The target was a bacterial L-methionine sulfoximine/L-methionine sulfone acetyltransferase.

Target sequence: MHLIECSRSYADQILAIYNDVIKTSTAMFETHERNQAYMSTWFDAKEQSGYPVIGLVDDQDVLLAFGTYGSFRSSSGYLYTIEHSIHVRKEHRGKGLGKIILTALIEKAIGQQYHCMVGAIDSENTASIHLHEKTGFESIGVVKEAGYKFGTWRSLVLMQLLFPIPEKPKGI

Starting nanobody, numbered sequentially along the chain: QLQLVESGGGLVQAGGSMRLSCAASRNIDDYTMGWHRQAPGKQRELVAKINLRGTDYADSVKGRFTISRDNTKNTVYLQMNSLKVEDTAVYYCAAVEGKDLTIYWGQGTQVTVSS

Computed backbone of the complex, before any changes:
């Protein structure tokens, strides 16, 4: 089992994980499955934006988990703040793979000179909230009933990790 | 919707220079702008990108190509120096909004480098 930076050759495996999460979980609030054309566009955007796609693969090159990040908000002043997402293949959950991916994303974000990482976590996902707390994230609030899925309103815990550098934004 | 129009392509001798332009229909401050190229029979590849955080280049063009932008004109440029025959391709401008990861493409401009 080892970390990789995912190329487009992993697009089908990423798509399978995304679509399972969309159908079965509140880790994503999309209601419509994605397709191969979406994944092609998604990789184009990731490559041009410079956002990583970090995967954890077994000895047979099966993707067990992946994580990425993107801009927290649209405006250019937010280019220094990222929001992560982490997805673990259903049958591999509860085995510490999420921590491995989160740690790798943090290391990558520091290397890319981002200032702040945000996570948005379903308020009932106490395991993920605990993991983020142990990793140094602080809860900064609860957005009550912000999402709707599976016939119920869902609350989101917003969690933040501030990086100690850069003191000034890169490129300003 | 954001529209992108490339210009400046054409025929150039190997070793020569050319500048491509990409005019955007509105302000580009909030986008990561990029140039891609697609040679005949090859997949499209990113060659250069720029946003407020900086620039980056494909290894095959580092030191020869320079991406820049003029936000007052909503225009992105690709200065291509020391051109090689293998730089022959259709060059596409693209804009990515960082939150939604929506990508907008221009129609492309042909660059042909003759030996």

All structures, and all verdicts on whether a substitution helped, hurt or left binding alone, were computed rather than measured.

## Mutant 1: Leu52 to Asp

With Leu52 changed to Asp in CDR2, predicted binding was far worse than for the starting design. The leucine had rested against the target's Ser76 and Leu79. The mutant could not be placed reliably, so its contacts were unknown, but a carboxylate was plausibly a poor neighbor for the target's nonpolar Leu79. The starting design remained the current lead.

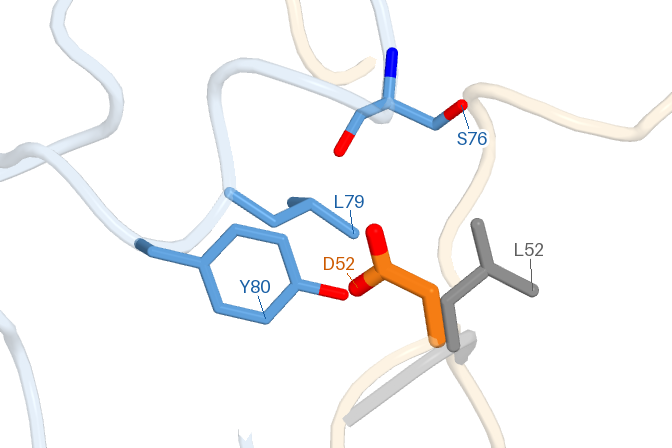
Leu52 to Asp, overlaid on the earlier pose, with the old side chain gray, the new one orange and target Ser76, Leu79 and Tyr80 blue. Here and below, any dashes link polar atoms that lie close in one sampled model; some don't hold up in repeat predictions, and the text doesn't count them.

## Mutant 2: Ile103 to Arg

Changing Ile103 to Arg in CDR3 gave a complex predicted to be much less tight than the current lead's. The isoleucine had lain against target Asp44, so a salt bridge might have seemed within reach, yet no dependable binding mode emerged. A nearby opposite charge apparently was not enough to accommodate arginine, and the substitution was dropped.

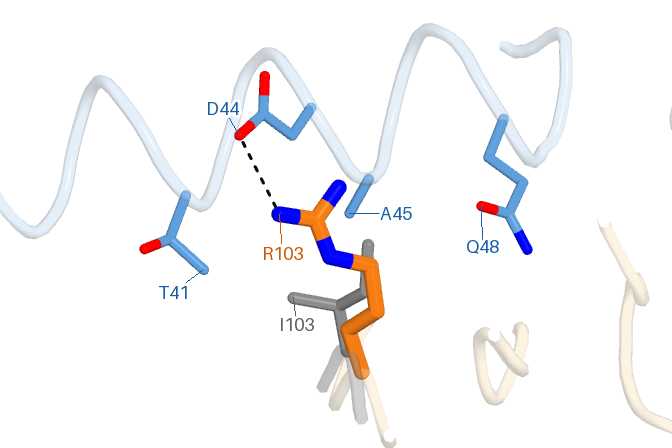
Ile103 to Arg, with target Thr41, Asp44, Ala45 and Gln48.

## Mutant 3: Val96 to Met

The Val96 to Met mutant was expected to bind far worse than the current lead. This CDR3 valine had sat against Ala45 and Gln48 on a target helix. With methionine, the nanobody's placement became uncertain, perhaps because a longer side chain did not fit so close to the helix. Valine stayed.

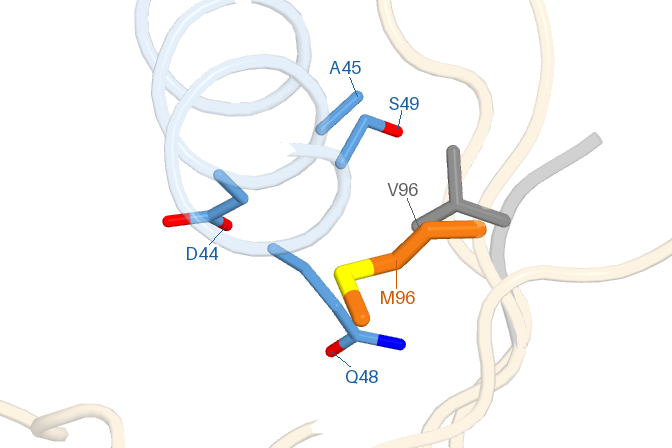
Val96 to Met, overlaid on the earlier pose, with target Asp44, Ala45, Gln48 and Ser49.

## Mutant 4: Gly98 to Tyr

With Gly98 changed to Tyr in CDR3, predicted binding was better, and this mutant became the current lead. Glycine had made a backbone-to-backbone hydrogen bond with target Ser71. Tyrosine instead lay against the target loop at Ser74, Ser76 and Leu79. Covering that surface seemed to outweigh losing the hydrogen bond, along with the packing of binder Asp30 on target Ser75 and binder Glu97 on target Ser74.

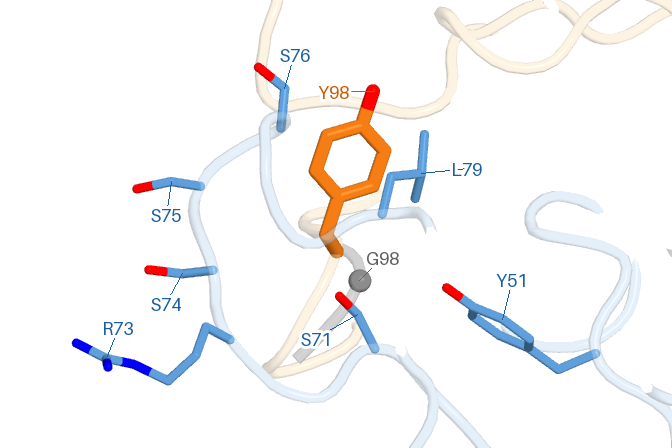
Gly98 to Tyr, with target residues including Ser71, Ser74, Ser76 and Leu79.

## Mutant 5: Asp29 to Gly and Gly34 to Ala

Changing Asp29 to Gly and Gly34 to Ala, both in CDR1, gave a much weaker predicted complex than the current lead's. Position 29 only grazed target Ser76 either way. Alanine pressed on target Gln48, which Gly34 had hardly reached, while binder Leu46 lost its contact with that glutamine. The methyl group may have crowded the site, though a more flexible backbone at 29 could also have mattered. Neither substitution was kept.

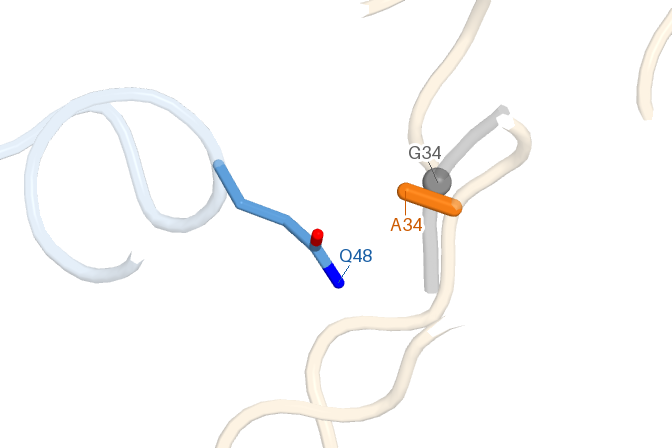
Gly34 to Ala, with target Gln48.

## Mutant 6: Asp30 to Leu and Leu101 to Ile

The mutant combining Asp30 to Leu with Leu101 to Ile was expected to bind far worse than the current lead, and was discarded. In CDR1, Asp30 had hydrogen-bonded to the backbone and side chain of target Ser76, whereas leucine merely brushed target Ser74. In CDR3, position 101 went from touching the target's Ala45, Lys46 and Tyr51 to its Tyr38, Trp42 and Ala45. Binder Leu52 gained contact with target Leu79. The lost hydrogen bonds, isoleucine's different branching, or both could have been responsible.

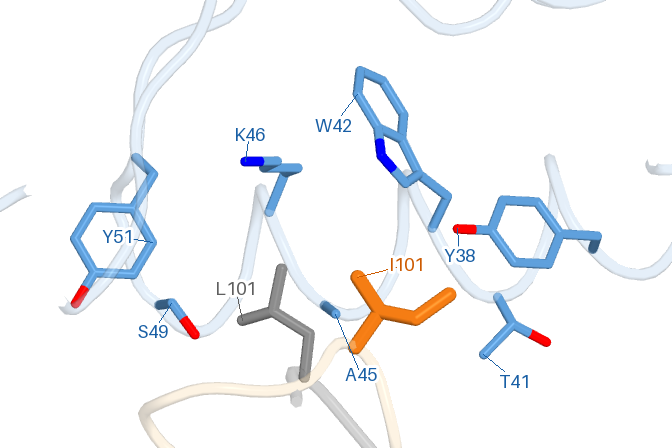
Leu101 to Ile, with target residues including Tyr38, Trp42, Ala45, Lys46 and Tyr51.

## Mutant 7: Thr32 to Leu

With Thr32 changed to Leu in CDR1, computed binding was far worse, so the current lead stood. The backbone hydrogen bond to target Gln48 and the contact with target Ser49 survived, but packing against Gln48 did not, and binder Leu46 came away from target Glu47. New contacts, from binder Leu52 to target Leu79 and binder Lys99 to the backbone of target Phe72, did not compensate. The smaller threonine probably fitted better beside the glutamine.

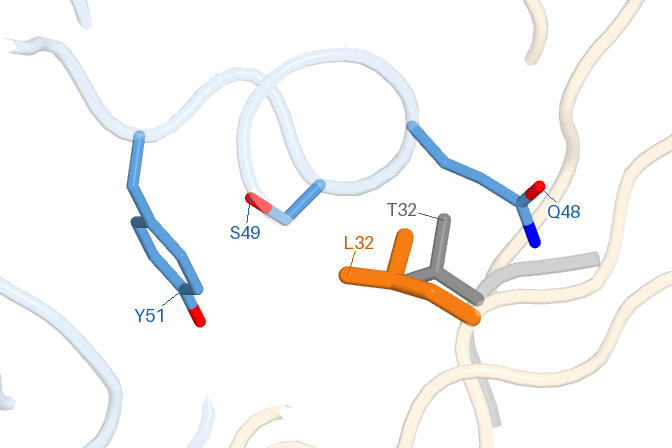
Thr32 to Leu, with target Gln48, Ser49 and Tyr51.

## Mutant 8: Asp100 to Thr and Ile103 to Met

Changing Asp100 to Thr and Ile103 to Met in CDR3 gave a complex predicted to be tighter than the current lead's, and both substitutions were carried forward. Position 100 had no consistent target contact before or after. Methionine kept isoleucine's contact with target Asp44 and added Thr41 and Ala45 on the same helix. A flexible, nonpolar chain lying along that helix was a plausible explanation, although removing the charge at 100 may have contributed.

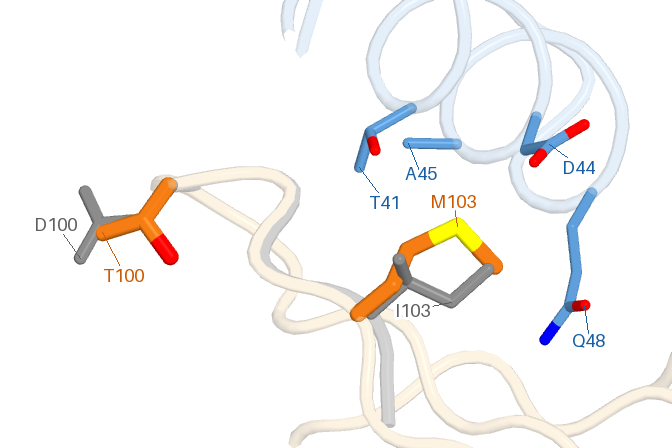
Ile103 to Met and Asp100 to Thr, with target Thr41, Asp44, Ala45 and Gln48.

## Mutant 9: Asp29 to Asn and Arg53 to Lys

The mutant with Asp29 to Asn and Arg53 to Lys was expected to bind about as well as the current lead, which stayed. Position 29 still only skimmed target Ser76. In CDR2, lysine preserved arginine's packing against target Leu79, Tyr80 and Tyr114 and its hydrogen bond to the target's Gln112 backbone. It lost a hydrogen bond to Tyr114 but also a close approach to the positively charged target Lys170, possibly an even trade. Binder Tyr98 and Lys99 lost packing against target Ser74 and Phe72, respectively.

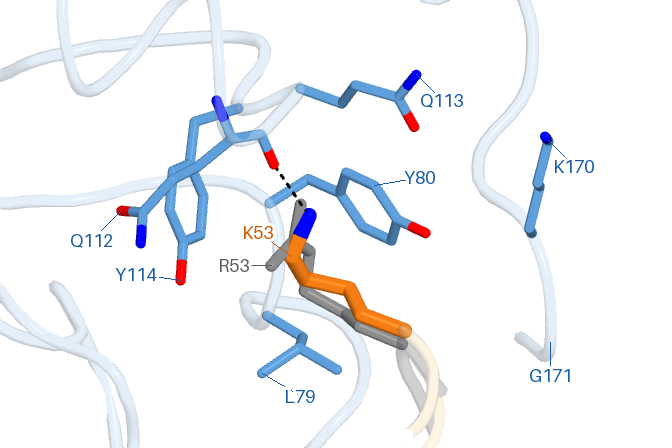
Arg53 to Lys, with target residues including Leu79, Tyr80, Gln112, Tyr114 and Lys170.

## Mutant 10: Arg53 to Met

With Arg53 changed to Met, predicted binding was essentially unaffected, and the current lead was retained. Methionine touched target Leu79, Tyr80, Tyr114 and Lys170 without arginine's hydrogen bonds, and binder Tyr98 lost contact with target Ser74. This suggested that position 53 worked largely through its aliphatic stem, with arginine's hydrogen bonds perhaps offset by charge repulsion.

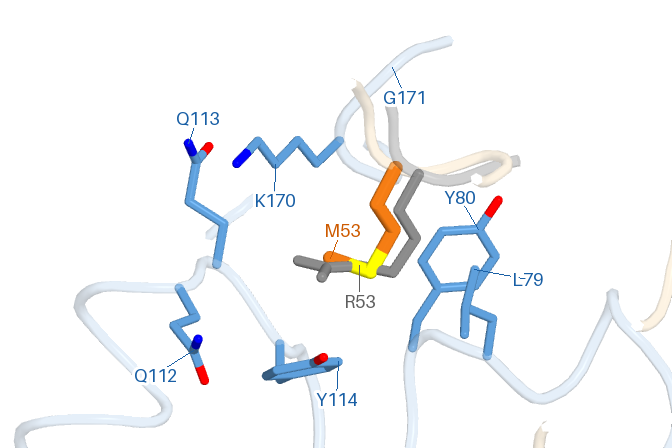
Arg53 to Met, with target residues including Leu79, Tyr80, Tyr114 and Lys170.

## Mutant 11: Gly34 to Tyr

Changing Gly34 to Tyr gave a complex computed to be far weaker than the current lead's. Glycine had been just within reach of target Gln48, and with tyrosine no trustworthy arrangement was found. Together with the earlier alanine-containing mutant, this suggested there was little room for a side chain here. Glycine was kept.

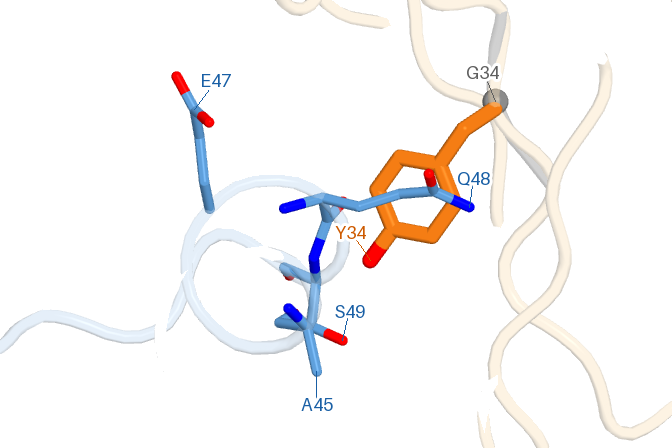
Gly34 to Tyr, overlaid on the earlier pose, with target Ala45, Glu47, Gln48 and Ser49.

## Mutant 12: Ala94 to Thr

The Ala94 to Thr mutant was predicted to bind about as well as the current lead, and was not adopted. This CDR3 position kept its backbone hydrogen bond to target Gln48, and threonine added another to the same residue. Meanwhile, His36 in the binder's framework lost its own bond to Gln48, so the glutamine seemed simply to have exchanged partners.

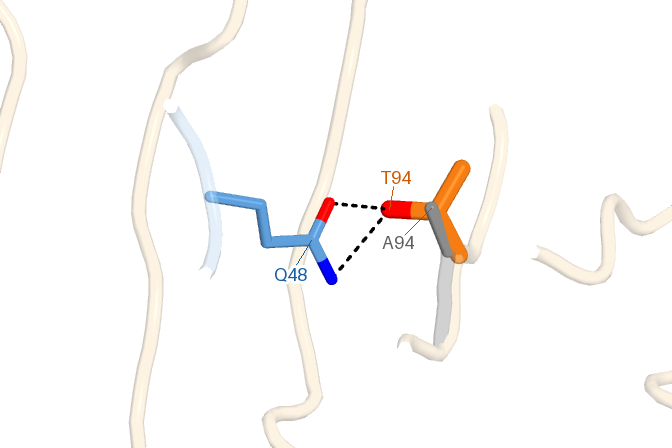
Ala94 to Thr, with target Gln48.

## Mutant 13: Met103 to Gln

With Met103 changed to Gln, modelled binding was far worse than for the current lead. Methionine had spanned target Thr41, Asp44 and Ala45, while glutamine touched only Ala45. The side chains are similar in length, but an amide is costlier to remove from water. As with arginine earlier, polarity appeared to suit this spot poorly, and methionine stayed.

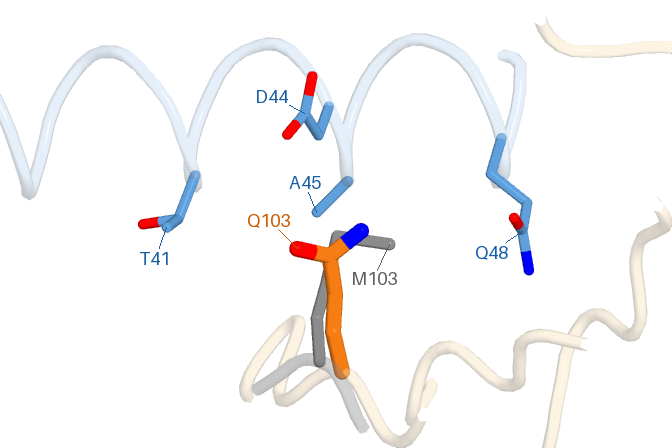
Met103 to Gln, with target Thr41, Asp44, Ala45 and Gln48.

## Mutant 14: Arg53 to Tyr and Leu101 to Phe

Changing Arg53 to Tyr and Leu101 to Phe gave a complex predicted to be much less tight, leaving the current lead in place. Tyrosine lay against target Leu79, Tyr80, Tyr114 and Lys170, and hydrogen-bonded to the Leu79 backbone instead of to Gln112 and Tyr114. Phenylalanine touched target Ala45, Lys46 and Tyr51, just as leucine had. These contacts did not explain so large a drop, and neither ring was tested alone.

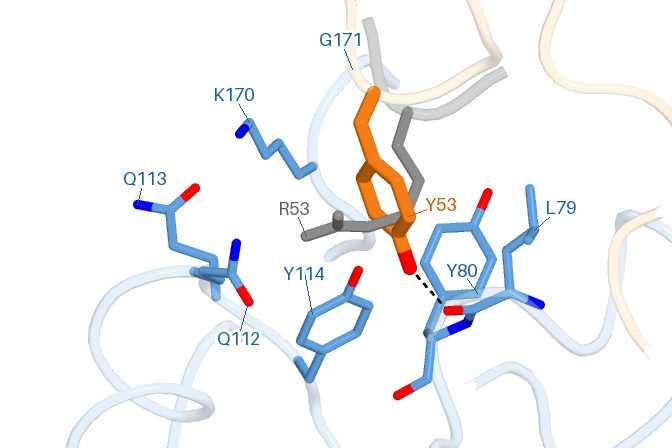
Arg53 to Tyr, with target residues including Leu79, Tyr80, Gln112, Tyr114 and Lys170.

## Mutant 15: Asp30 to Tyr and Tyr98 to Ser

The mutant pairing Asp30 to Tyr with Tyr98 to Ser was expected to bind about as well as the current lead, which was kept. Serine gave up the packing on target Ser74, Ser76 and Leu79 and only grazed target Tyr51 and Ser71. Tyr30 replaced a hydrogen bond to the target's Ser76 backbone with packing across Ser74, Ser75 and Ser76, so one ring may have stood in for the other.

Elsewhere, binder Leu52 gained contact with target Leu79, binder Val96 reached target Ser49, and binder Glu97 hydrogen-bonded to target Ser74. The charge of binder Arg53 no longer sat close to target Lys170.

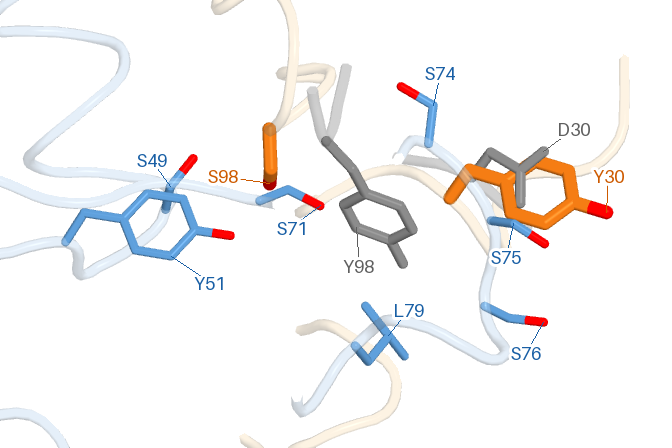
Tyr98 to Ser and Asp30 to Tyr, with target residues including Tyr51, Ser71, Ser74, Ser75, Ser76 and Leu79.

## Mutant 16: Arg53 to Met and Tyr98 to Asn

With Arg53 changed to Met and Tyr98 to Asn, predicted binding was about the same, and the current lead stood. Methionine again traded arginine's hydrogen bonds for packing alone. Asparagine kept contact with target Leu79 and hydrogen-bonded to the target's Ser76 and Ser74 backbone. The backbone of binder Asp29 also bonded to Ser76, and binder Asp30 settled against target Ser74 and Ser75. Since Arg53 to Met alone had been neutral, polar contacts with this loop seemed able to replace the ring's packing.

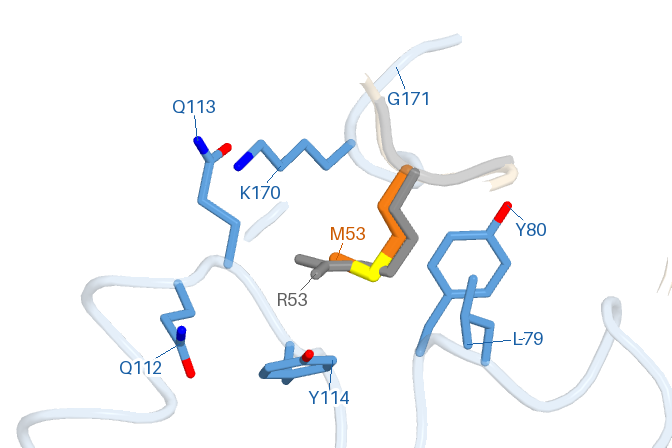
Arg53 to Met, with target residues including Leu79, Tyr80, Tyr114 and Lys170.

## The final design and what the predictions favored

The best design was mutant 8, carrying Gly98 to Tyr, Asp100 to Thr and Ile103 to Met. It was predicted to bind far better than the starting nanobody, with a confidently modelled interface.

Final sequence: QLQLVESGGGLVQAGGSMRLSCAASRNIDDYTMGWHRQAPGKQRELVAKINLRGTDYADSVKGRFTISRDNTKNTVYLQMNSLKVEDTAVYYCAAVEYKTLTMYWGQGTQVTVSS

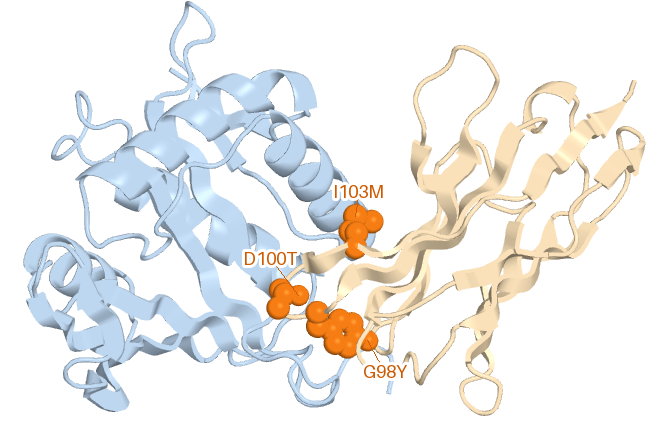
The whole final complex, with the target pale blue, the binder pale orange and side chains that differ from the start as orange spheres.

The predictions favored a close fit around the target's Gln48. Binder His36 and the backbones of Thr32 and Ala94 hydrogen-bonded to it, while binder Leu46, Lys49 and Val96 packed around it. Compact residues did best nearby: threonine at 32, glycine at 34, valine at 96, and alanine or threonine at 94. Along the same target helix, the preferred binder residues were leucine at 101 and a flexible, nonpolar methionine at 103.

They also favored covering the target loop from Ser74 to Leu79. Binder Tyr98 did this, and combinations containing Asn98 or Tyr30 did about as well. Binder Leu52 touched this loop too, while Lys99 formed a salt bridge with target Glu83. At binder position 53, the long, flexible arginine, lysine and methionine all served against target Leu79, Tyr80 and Tyr114.

The predictions argued against extra bulk at binder positions 32, 34 and 96, aspartate at 52, and polar or charged residues at 103. Replacing Leu101 also looked risky, although it was only ever changed alongside another substitution.